# A minibinder for a bacterial DUF4440 domain-containing protein

Target sequence: MSNDEQAIRTLIDTWMSASRRGDTAVVLDLMTDDVVFMTPGRPPFGKVAFAAMSAQMQNVQMEGTAEIEELQVAGDWAFVRNHLNITIRPPGEAAPVHYAGYTLTILRKDASGRWRLSRDANLVAPKV

Starting binder: DDELDEIEFMADLARDAYEEYEAIKKRSKKKGKGKTKKDREKMEELKAILRAAYSFLARYFFAL

A model of the two together, with the target as the first chain:
Amino acid sequence: MSNDEQAIRTLIDTWMSASRRGDTAVVLDLMTDDVVFMTPGRPPFGKVAFAAMSAQMQNVQMEGTAEIEELQVAGDWAFVRNHLNITIRPPGEAAPVHYAGYTLTILRKDASGRWRLSRDANLVAPKV
Amino acid sequence: DDELDEIEFMADLARDAYEEYEAIKKRSKKKGKGKTKKDREKMEELKAILRAAYSFLARYFFAL
């Protein structure tokens, strides 16, 4: 496994762990300033909208897995295809919501050698 | 921005629903009585609102 591949795997683990504990500052530092997120049925959104949502999710328990299906490095660019399984538990004894699906993520390595998420296409949907 | 407005709206909805849910729960517990039918129906409504609001907000959270 290359150093770049290992760094990307570490980034994914850090992202998932920080998300589970609600550490928004860590997650924001793992993306580029010009990041673009894409989800079905909505316009693309950036870092500001992500941060606003993350601040509102502090009362929600989140659990899940990210399974790497494909990881390819090409110089200072990489892509990852993940399969996600996510469970969200709202407060107030509301029923949990289960999600699954694939993501395609583009990452970029900066001049200092640090990898960050740059683009994310999200096909995750509620489970039937 | 329309996306930020929607996020704020859904977050406010969730916050208000949660506060009302907790208020009903507290007053029922404090009185030592079971909940009324009206209270039970309202709490079910509030739980549905919480689930819907957080389902909406979660769409911005799933990445990677």

All structures and binding effects described here are predicted by computation, not measured in a laboratory.

## The two helices and the C-terminal tail

What does Phe61Tyr, at the end of the binder's second helix, do to the starting template?

Prediction: The variant ranks about level, so the template stays. Phe61 packs against target Ser19, Met53 and Met62, whereas tyrosine keeps Met53 and turns toward Ser54 and Met57. Either ring seems acceptable here.

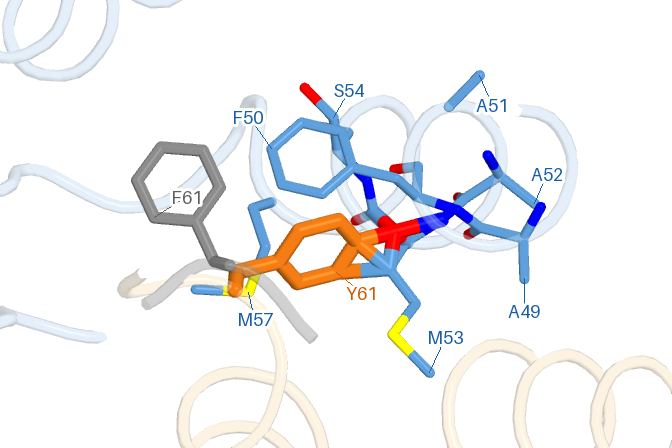
Phe61Tyr near target Met53, Ser54 and Met57, with the old side chain gray, the new one orange and target residues blue. Only one of the repeated predictions is pictured each time, with dashes for its possible hydrogen bonds; only those that persist from model to model count as bonds in the text.

How does the binder fare with Leu4Pro + Glu6Gln + Lys47His + Leu64Lys?

Prediction: It ranks lower, with no reliable bound structure. The template's Glu6 forms a salt bridge with target Arg42, and its terminal Leu64 sits among target Leu11, Ile12, Trp15 and Leu117. Neutralizing the former or charging the latter could be costly, but neither edit is isolated.

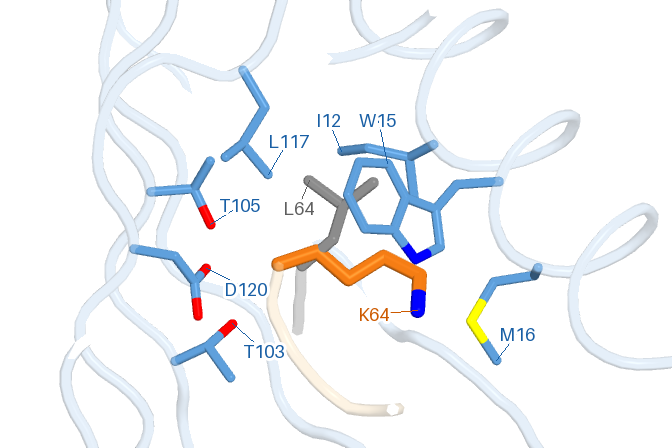
Leu64Lys with target Ile12, Trp15 and Leu117.

What follows from Glu6Leu + Ile7Thr + Lys47Leu + Ala58Ile, spread over both helices?

Prediction: A large predicted loss, and the binder's placement is uncertain. The edits remove the charge that pairs with target Arg42 and make Ile7, which rests on target Ala49 and Ala52, smaller and more polar. Isoleucine may also crowd position 58, where alanine only grazes the target.

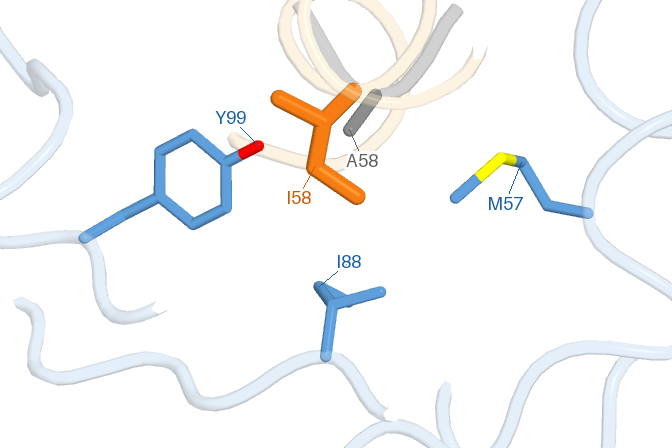
Ala58Ile with target Met57, Ile88 and Tyr99.

What is the effect of Leu64Asp alone, at the binder's last residue?

Prediction: Predicted affinity falls, and no dependable complex emerges. Leu64 fills a largely hydrophobic pocket while its backbone hydrogen-bonds to target Asn82, Thr103 and Asp120. Aspartate probably pays heavily to shed water there and may be repelled by Asp120.

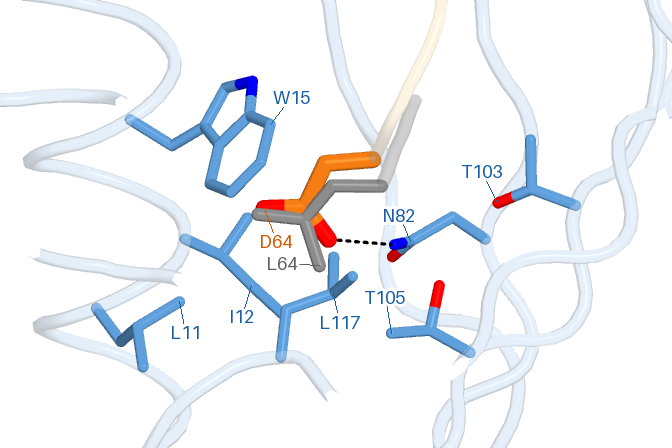
Leu64Asp with target Ile12, Trp15, Asn82 and Leu117.

Where does Glu3Arg + Ala11Gly + Arg51Met + Ala58Pro rank, with two edits in each helix?

Prediction: Far lower, without a trustworthy bound model. The template's Arg51 hydrogen-bonds to the backbone of target Ala95 and Pro96, which methionine's side chain cannot do. Proline may also distort the second helix, so the cause remains open.

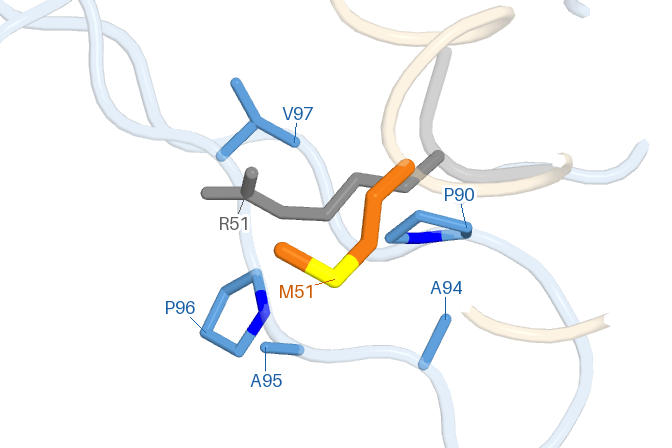
Arg51Met with target Ala95, Pro96 and Val97.

## The second helix and its neighbors

Does Lys47Arg, in the second helix, change anything?

Prediction: The rank is essentially unchanged, and lysine stays. Both long, positive side chains lie against target Glu93 and Ala94, as suits a conservative swap.

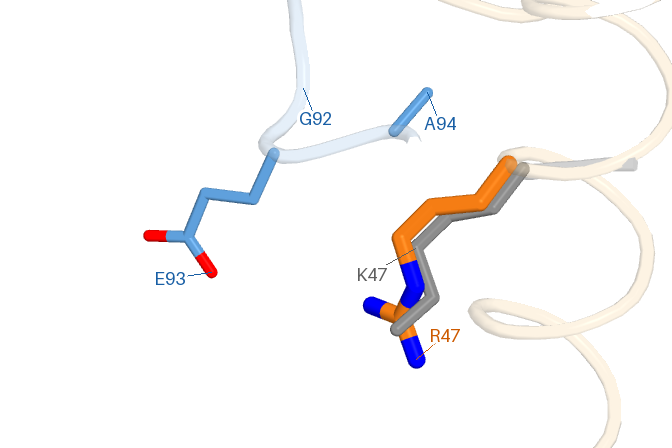
Lys47Arg with target Gly92, Glu93 and Ala94.

What happens when Tyr21His + Phe56Glu + Phe62Leu replaces a ring in each helix and in the tail?

Prediction: The combination is predicted to boost binding and becomes the template. Phe56 merely packs against target Arg42, whereas glutamate forms a salt bridge with it. His21 keeps the hydrogen bond to target Gly92 but loses that to Glu93. Leu62 gives up target Ile88 and Val124 while retaining Ile86, Tyr99 and the backbone bond to Asn122. The charge pair is a plausible contributor, though no edit is tested separately.

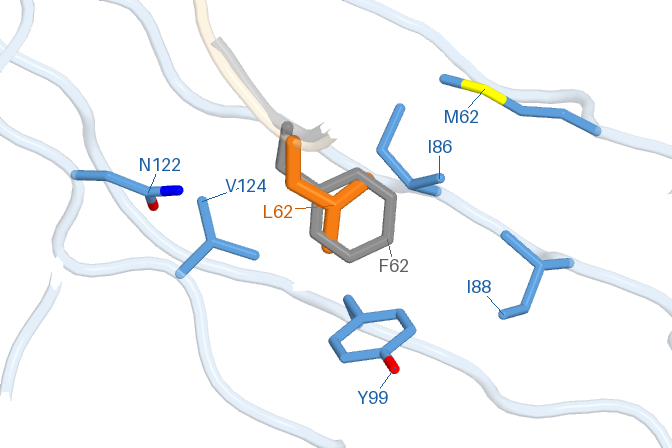
Phe62Leu with target Ile86, Ile88, Tyr99 and Asn122.

How does Leu4Val + Arg51Ala + Ser55Pro + Leu57Met, mostly in the second helix, compare?

Prediction: It scores below the template. Ala51 has no lasting contact with the target, and Pro55 loses serine's hydrogen bonds to target Tyr99. Val4 trades target Ala49 for Ala52, and the binder's Met57 adds packing on target Met53. The lost hydrogen bonds probably outweigh that addition.

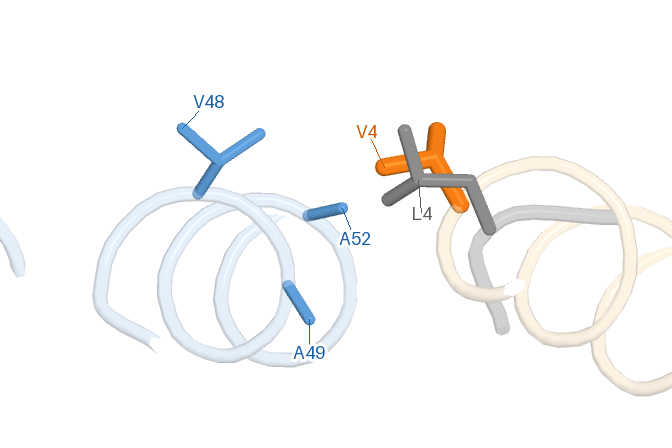
Leu4Val with target Val48, Ala49 and Ala52.

What comes of Leu50Thr + Tyr60Arg + Phe61Tyr + Ala63Ser, in the second helix and tail?

Prediction: A predicted gain, and all four edits are carried forward. Arg60 gives up tyrosine's hydrogen bond to target Arg42 and its packing on Phe45 and Met53, but makes a backbone bond to target Thr39. Tyr61 now covers Phe45 and Met53. Thr50 stays peripheral, and Ser63 still touches target Phe37. The contacts do not clearly explain the gain, especially as Arg60 brings a like charge near target Arg42.

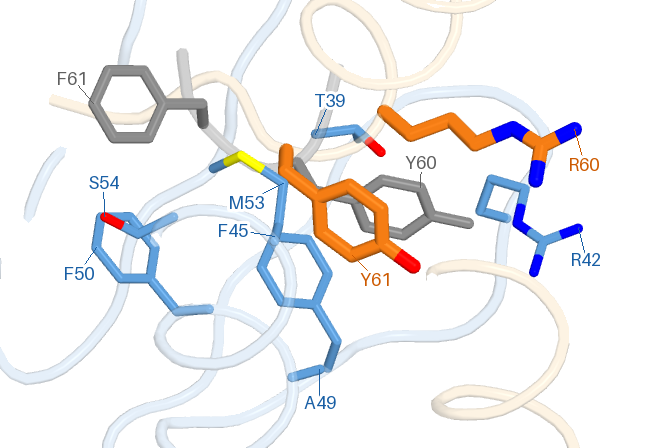
Phe61Tyr and Tyr60Arg with target Thr39, Arg42, Phe45 and Met53.

How do Glu3Ile + Arg51Glu + Tyr54Ile + Glu56Leu affect this template?

Prediction: Predicted affinity falls sharply, and the bound arrangement is unresolved. Glutamate cannot donate Arg51's hydrogen bonds. Isoleucine lacks the ring and hydroxyl with which Tyr54 packs on target Met57, Val60 and Pro91 and bonds to Asn59. Glu56 hardly meets the target in this template, making it a less likely cause.

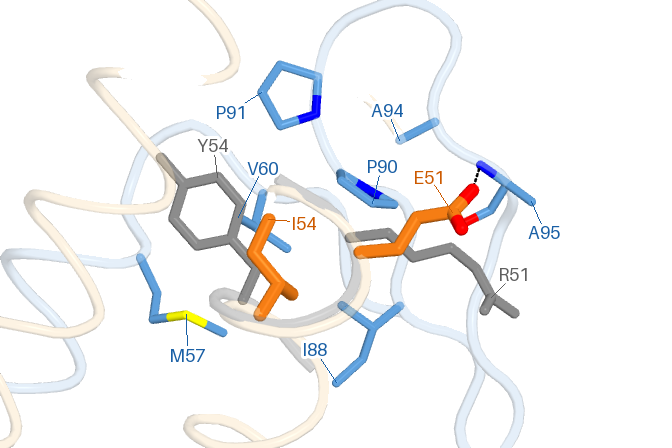
Tyr54Ile and Arg51Glu with target Met57, Val60, Pro91 and Ala95.

## The terminal pocket and nearby positions

What is expected of Glu3Leu + Arg51Val + Leu64Pro, which spans the chain?

Prediction: The variant ranks lower. Leu3 keeps the contact with target Ala49, but Val51 reaches only target Ala94 and loses arginine's hydrogen bonds. Pro64 still touches target Ile12 and Trp15, yet loses Met16 and the backbone bond to Asp120, consistent with proline's missing amide hydrogen.

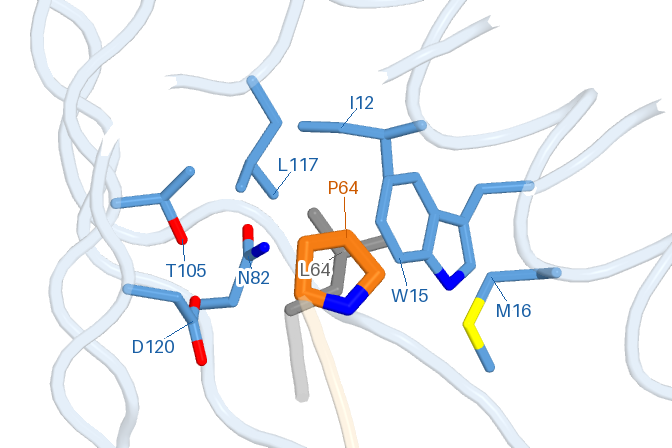
Leu64Pro with target Ile12, Trp15, Met16 and Asp120.

And Glu6Lys + Ala58Val + Leu64Ile, one edit in each helix and one in the tail?

Prediction: These edits are predicted to diminish binding. Lys6 loses the salt bridge to target Arg42, although the binder's Glu3 takes it over. Val58 adds contact with target Tyr99. Ile64 stays in the pocket but loses the backbone bonds to target Asn82 and Thr103, perhaps because its branched shape shifts the chain end.

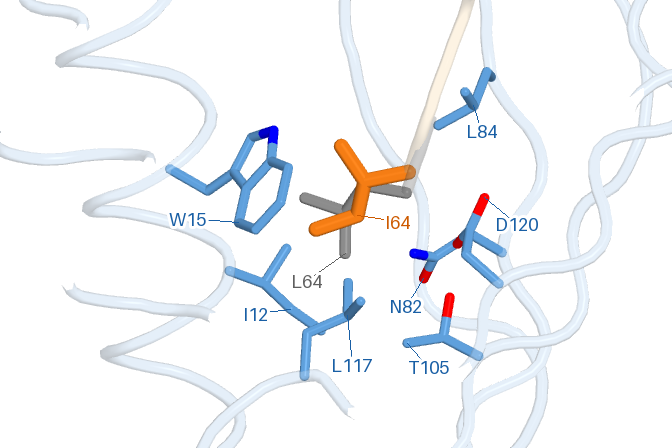
Leu64Ile with target Ile12, Trp15, Asn82 and Asp120.

How does the binder's C-terminal end respond to Arg60Lys + Tyr61Phe + Leu64Met?

Prediction: The variant scores below the template. Lys60 preserves the backbone bond to target Thr39, and Phe61 adds packing on target Arg42. Met64 keeps its backbone bonds and exchanges target Met16 for Thr105 and Leu117. These contacts offer no clear reason for the loss.

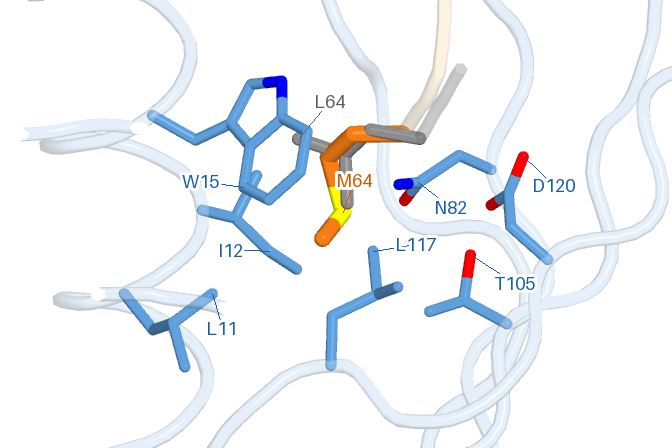
Leu64Met with target Ile12, Trp15, Thr105 and Leu117.

What results from Glu3Asp + Ala11Ser + Arg51Ile + Tyr61Gln, divided between the helices?

Prediction: A large predicted loss. New polar contacts do form: Asp3 pairs with target Arg42, Ser11 bonds to target Gln56, and Gln61 bonds to the backbone of target Ser54. However, Ile51 touches only target Ala94, and position 61 loses its ring and its contact with target Phe45. The new bonds apparently cannot replace Arg51's grip and the aromatic packing.

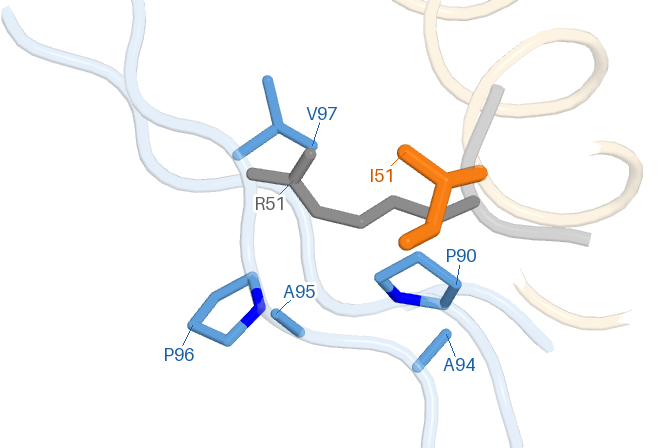
Arg51Ile with target Ala94, Ala95, Pro96 and Val97.

Where does Arg51Glu + Arg60Phe + Tyr61Asp + Leu62Glu, in the second helix and tail, leave the design?

Prediction: It ranks far lower, and no binding mode is credible. Besides removing Arg51's hydrogen bonds, the edits put acids where Tyr61 covers target Phe45 and Met53 and where Leu62 meets target Ile86, Tyr99 and Val124. Such nonpolar surfaces are unlikely to accommodate charge.

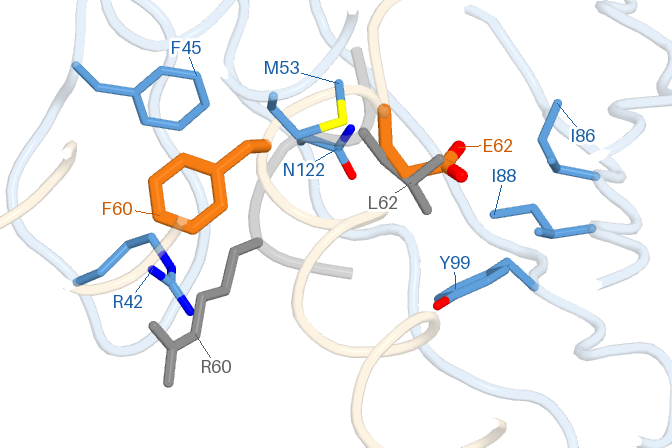
Leu62Glu and Arg60Phe with target Arg42, Phe45, Ile86 and Tyr99.

## The first helix and the sides of the interface

What does Ala11Gly do on its own, in the first helix?

Prediction: Predicted affinity rises, and the variant becomes the template. Alanine packs against target Gln56, which glycine only brushes. Elsewhere, Ser55 gains a hydrogen bond to target Tyr99, while Leu62 loses target Val124. Removing the methyl group may let the binder settle differently, but the contacts leave this uncertain. The edit's earlier appearance in a losing combination shows how companions can mask a gain.

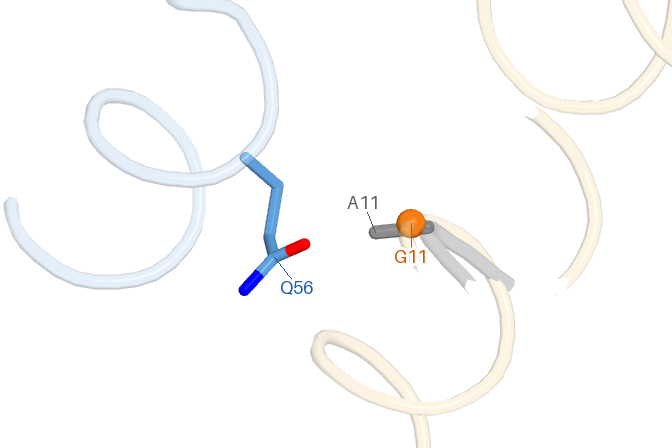
Ala11Gly with target Gln56.

How does Leu4Phe + Ile7Thr + Lys25Tyr + Arg51Tyr, mainly in the first helix, perform?

Prediction: It scores far below the template, with no reliable placement on the target. The edits remove the side chains behind Lys25's salt bridge to target Glu93 and Arg51's hydrogen bonds. They also reshape the patch that covers target Val48, Ala49, Ala52 and Met53. Any of these could contribute.

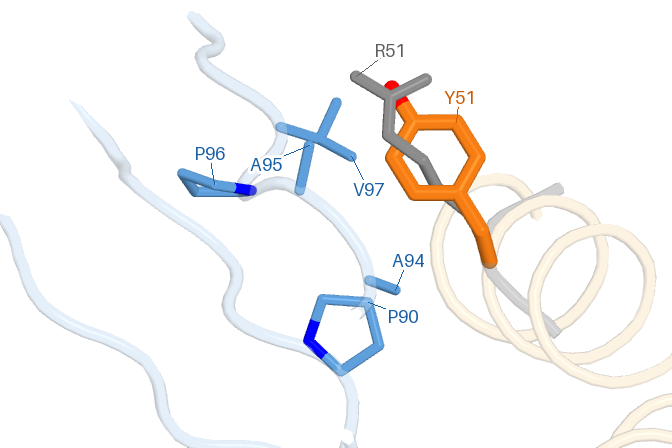
Arg51Tyr with target Ala95, Pro96 and Val97.

What is the outcome of Arg60Trp, late in the second helix?

Prediction: It is predicted to diminish binding, so arginine stays. Tryptophan removes the like charge beside target Arg42 and adds packing on target Phe45 and Met53. Both changes look favorable, so the contacts do not explain the result.

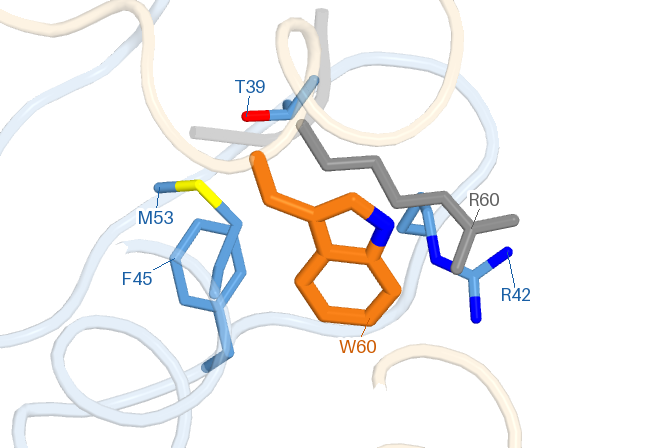
Arg60Trp with target Arg42, Phe45 and Met53.

## What the target wants from a binder

The best design carries Ala11Gly + Tyr21His + Leu50Thr + Phe56Glu + Tyr60Arg + Phe61Tyr + Phe62Leu + Ala63Ser. Its predicted binding ranks far above that of the start, and its interface is modelled with confidence.

Final binder: DDELDEIEFMGDLARDAYEEHEAIKKRSKKKGKGKTKKDREKMEELKAITRAAYSELARRYLSL

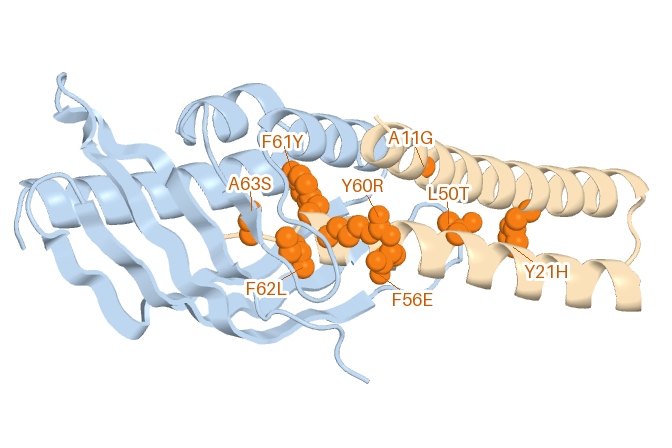
The final complex, with the target pale blue, the binder pale orange and side chains that differ from the start as orange spheres.

The predictions favor a tail that pairs hydrophobic side chains with backbone hydrogen bonds. Binder Leu64 fits against target Ile12, Trp15 and Met16 while bonding to Asn82, Thr103 and Asp120. Leu62 covers target Met62, Ile86 and Tyr99, and an aromatic ring at position 61 rests on target Met53.

In the second helix, they favor Arg51 to bond with the backbone of target Ala95 and Pro96. Every variant replacing it ranks lower, though always with other edits. Tyr54 supplies a ring and hydroxyl near target Asn59 and Pro91, and Ser55 a small polar group for target Tyr99. Arginine is preferred to tryptophan at position 60, and lysine or arginine serves at 47.

In the first helix, the favored design keeps nonpolar Leu4 and Ile7 against target Ala49, acidic Glu6 opposite target Arg42, basic Lys25 opposite target Glu93, and glycine at position 11.

The predictions disfavor charge in the terminal pocket and, less certainly, acids at binder positions 61 and 62 or proline in the second helix and tail. Added packing alone does not ensure a predicted gain.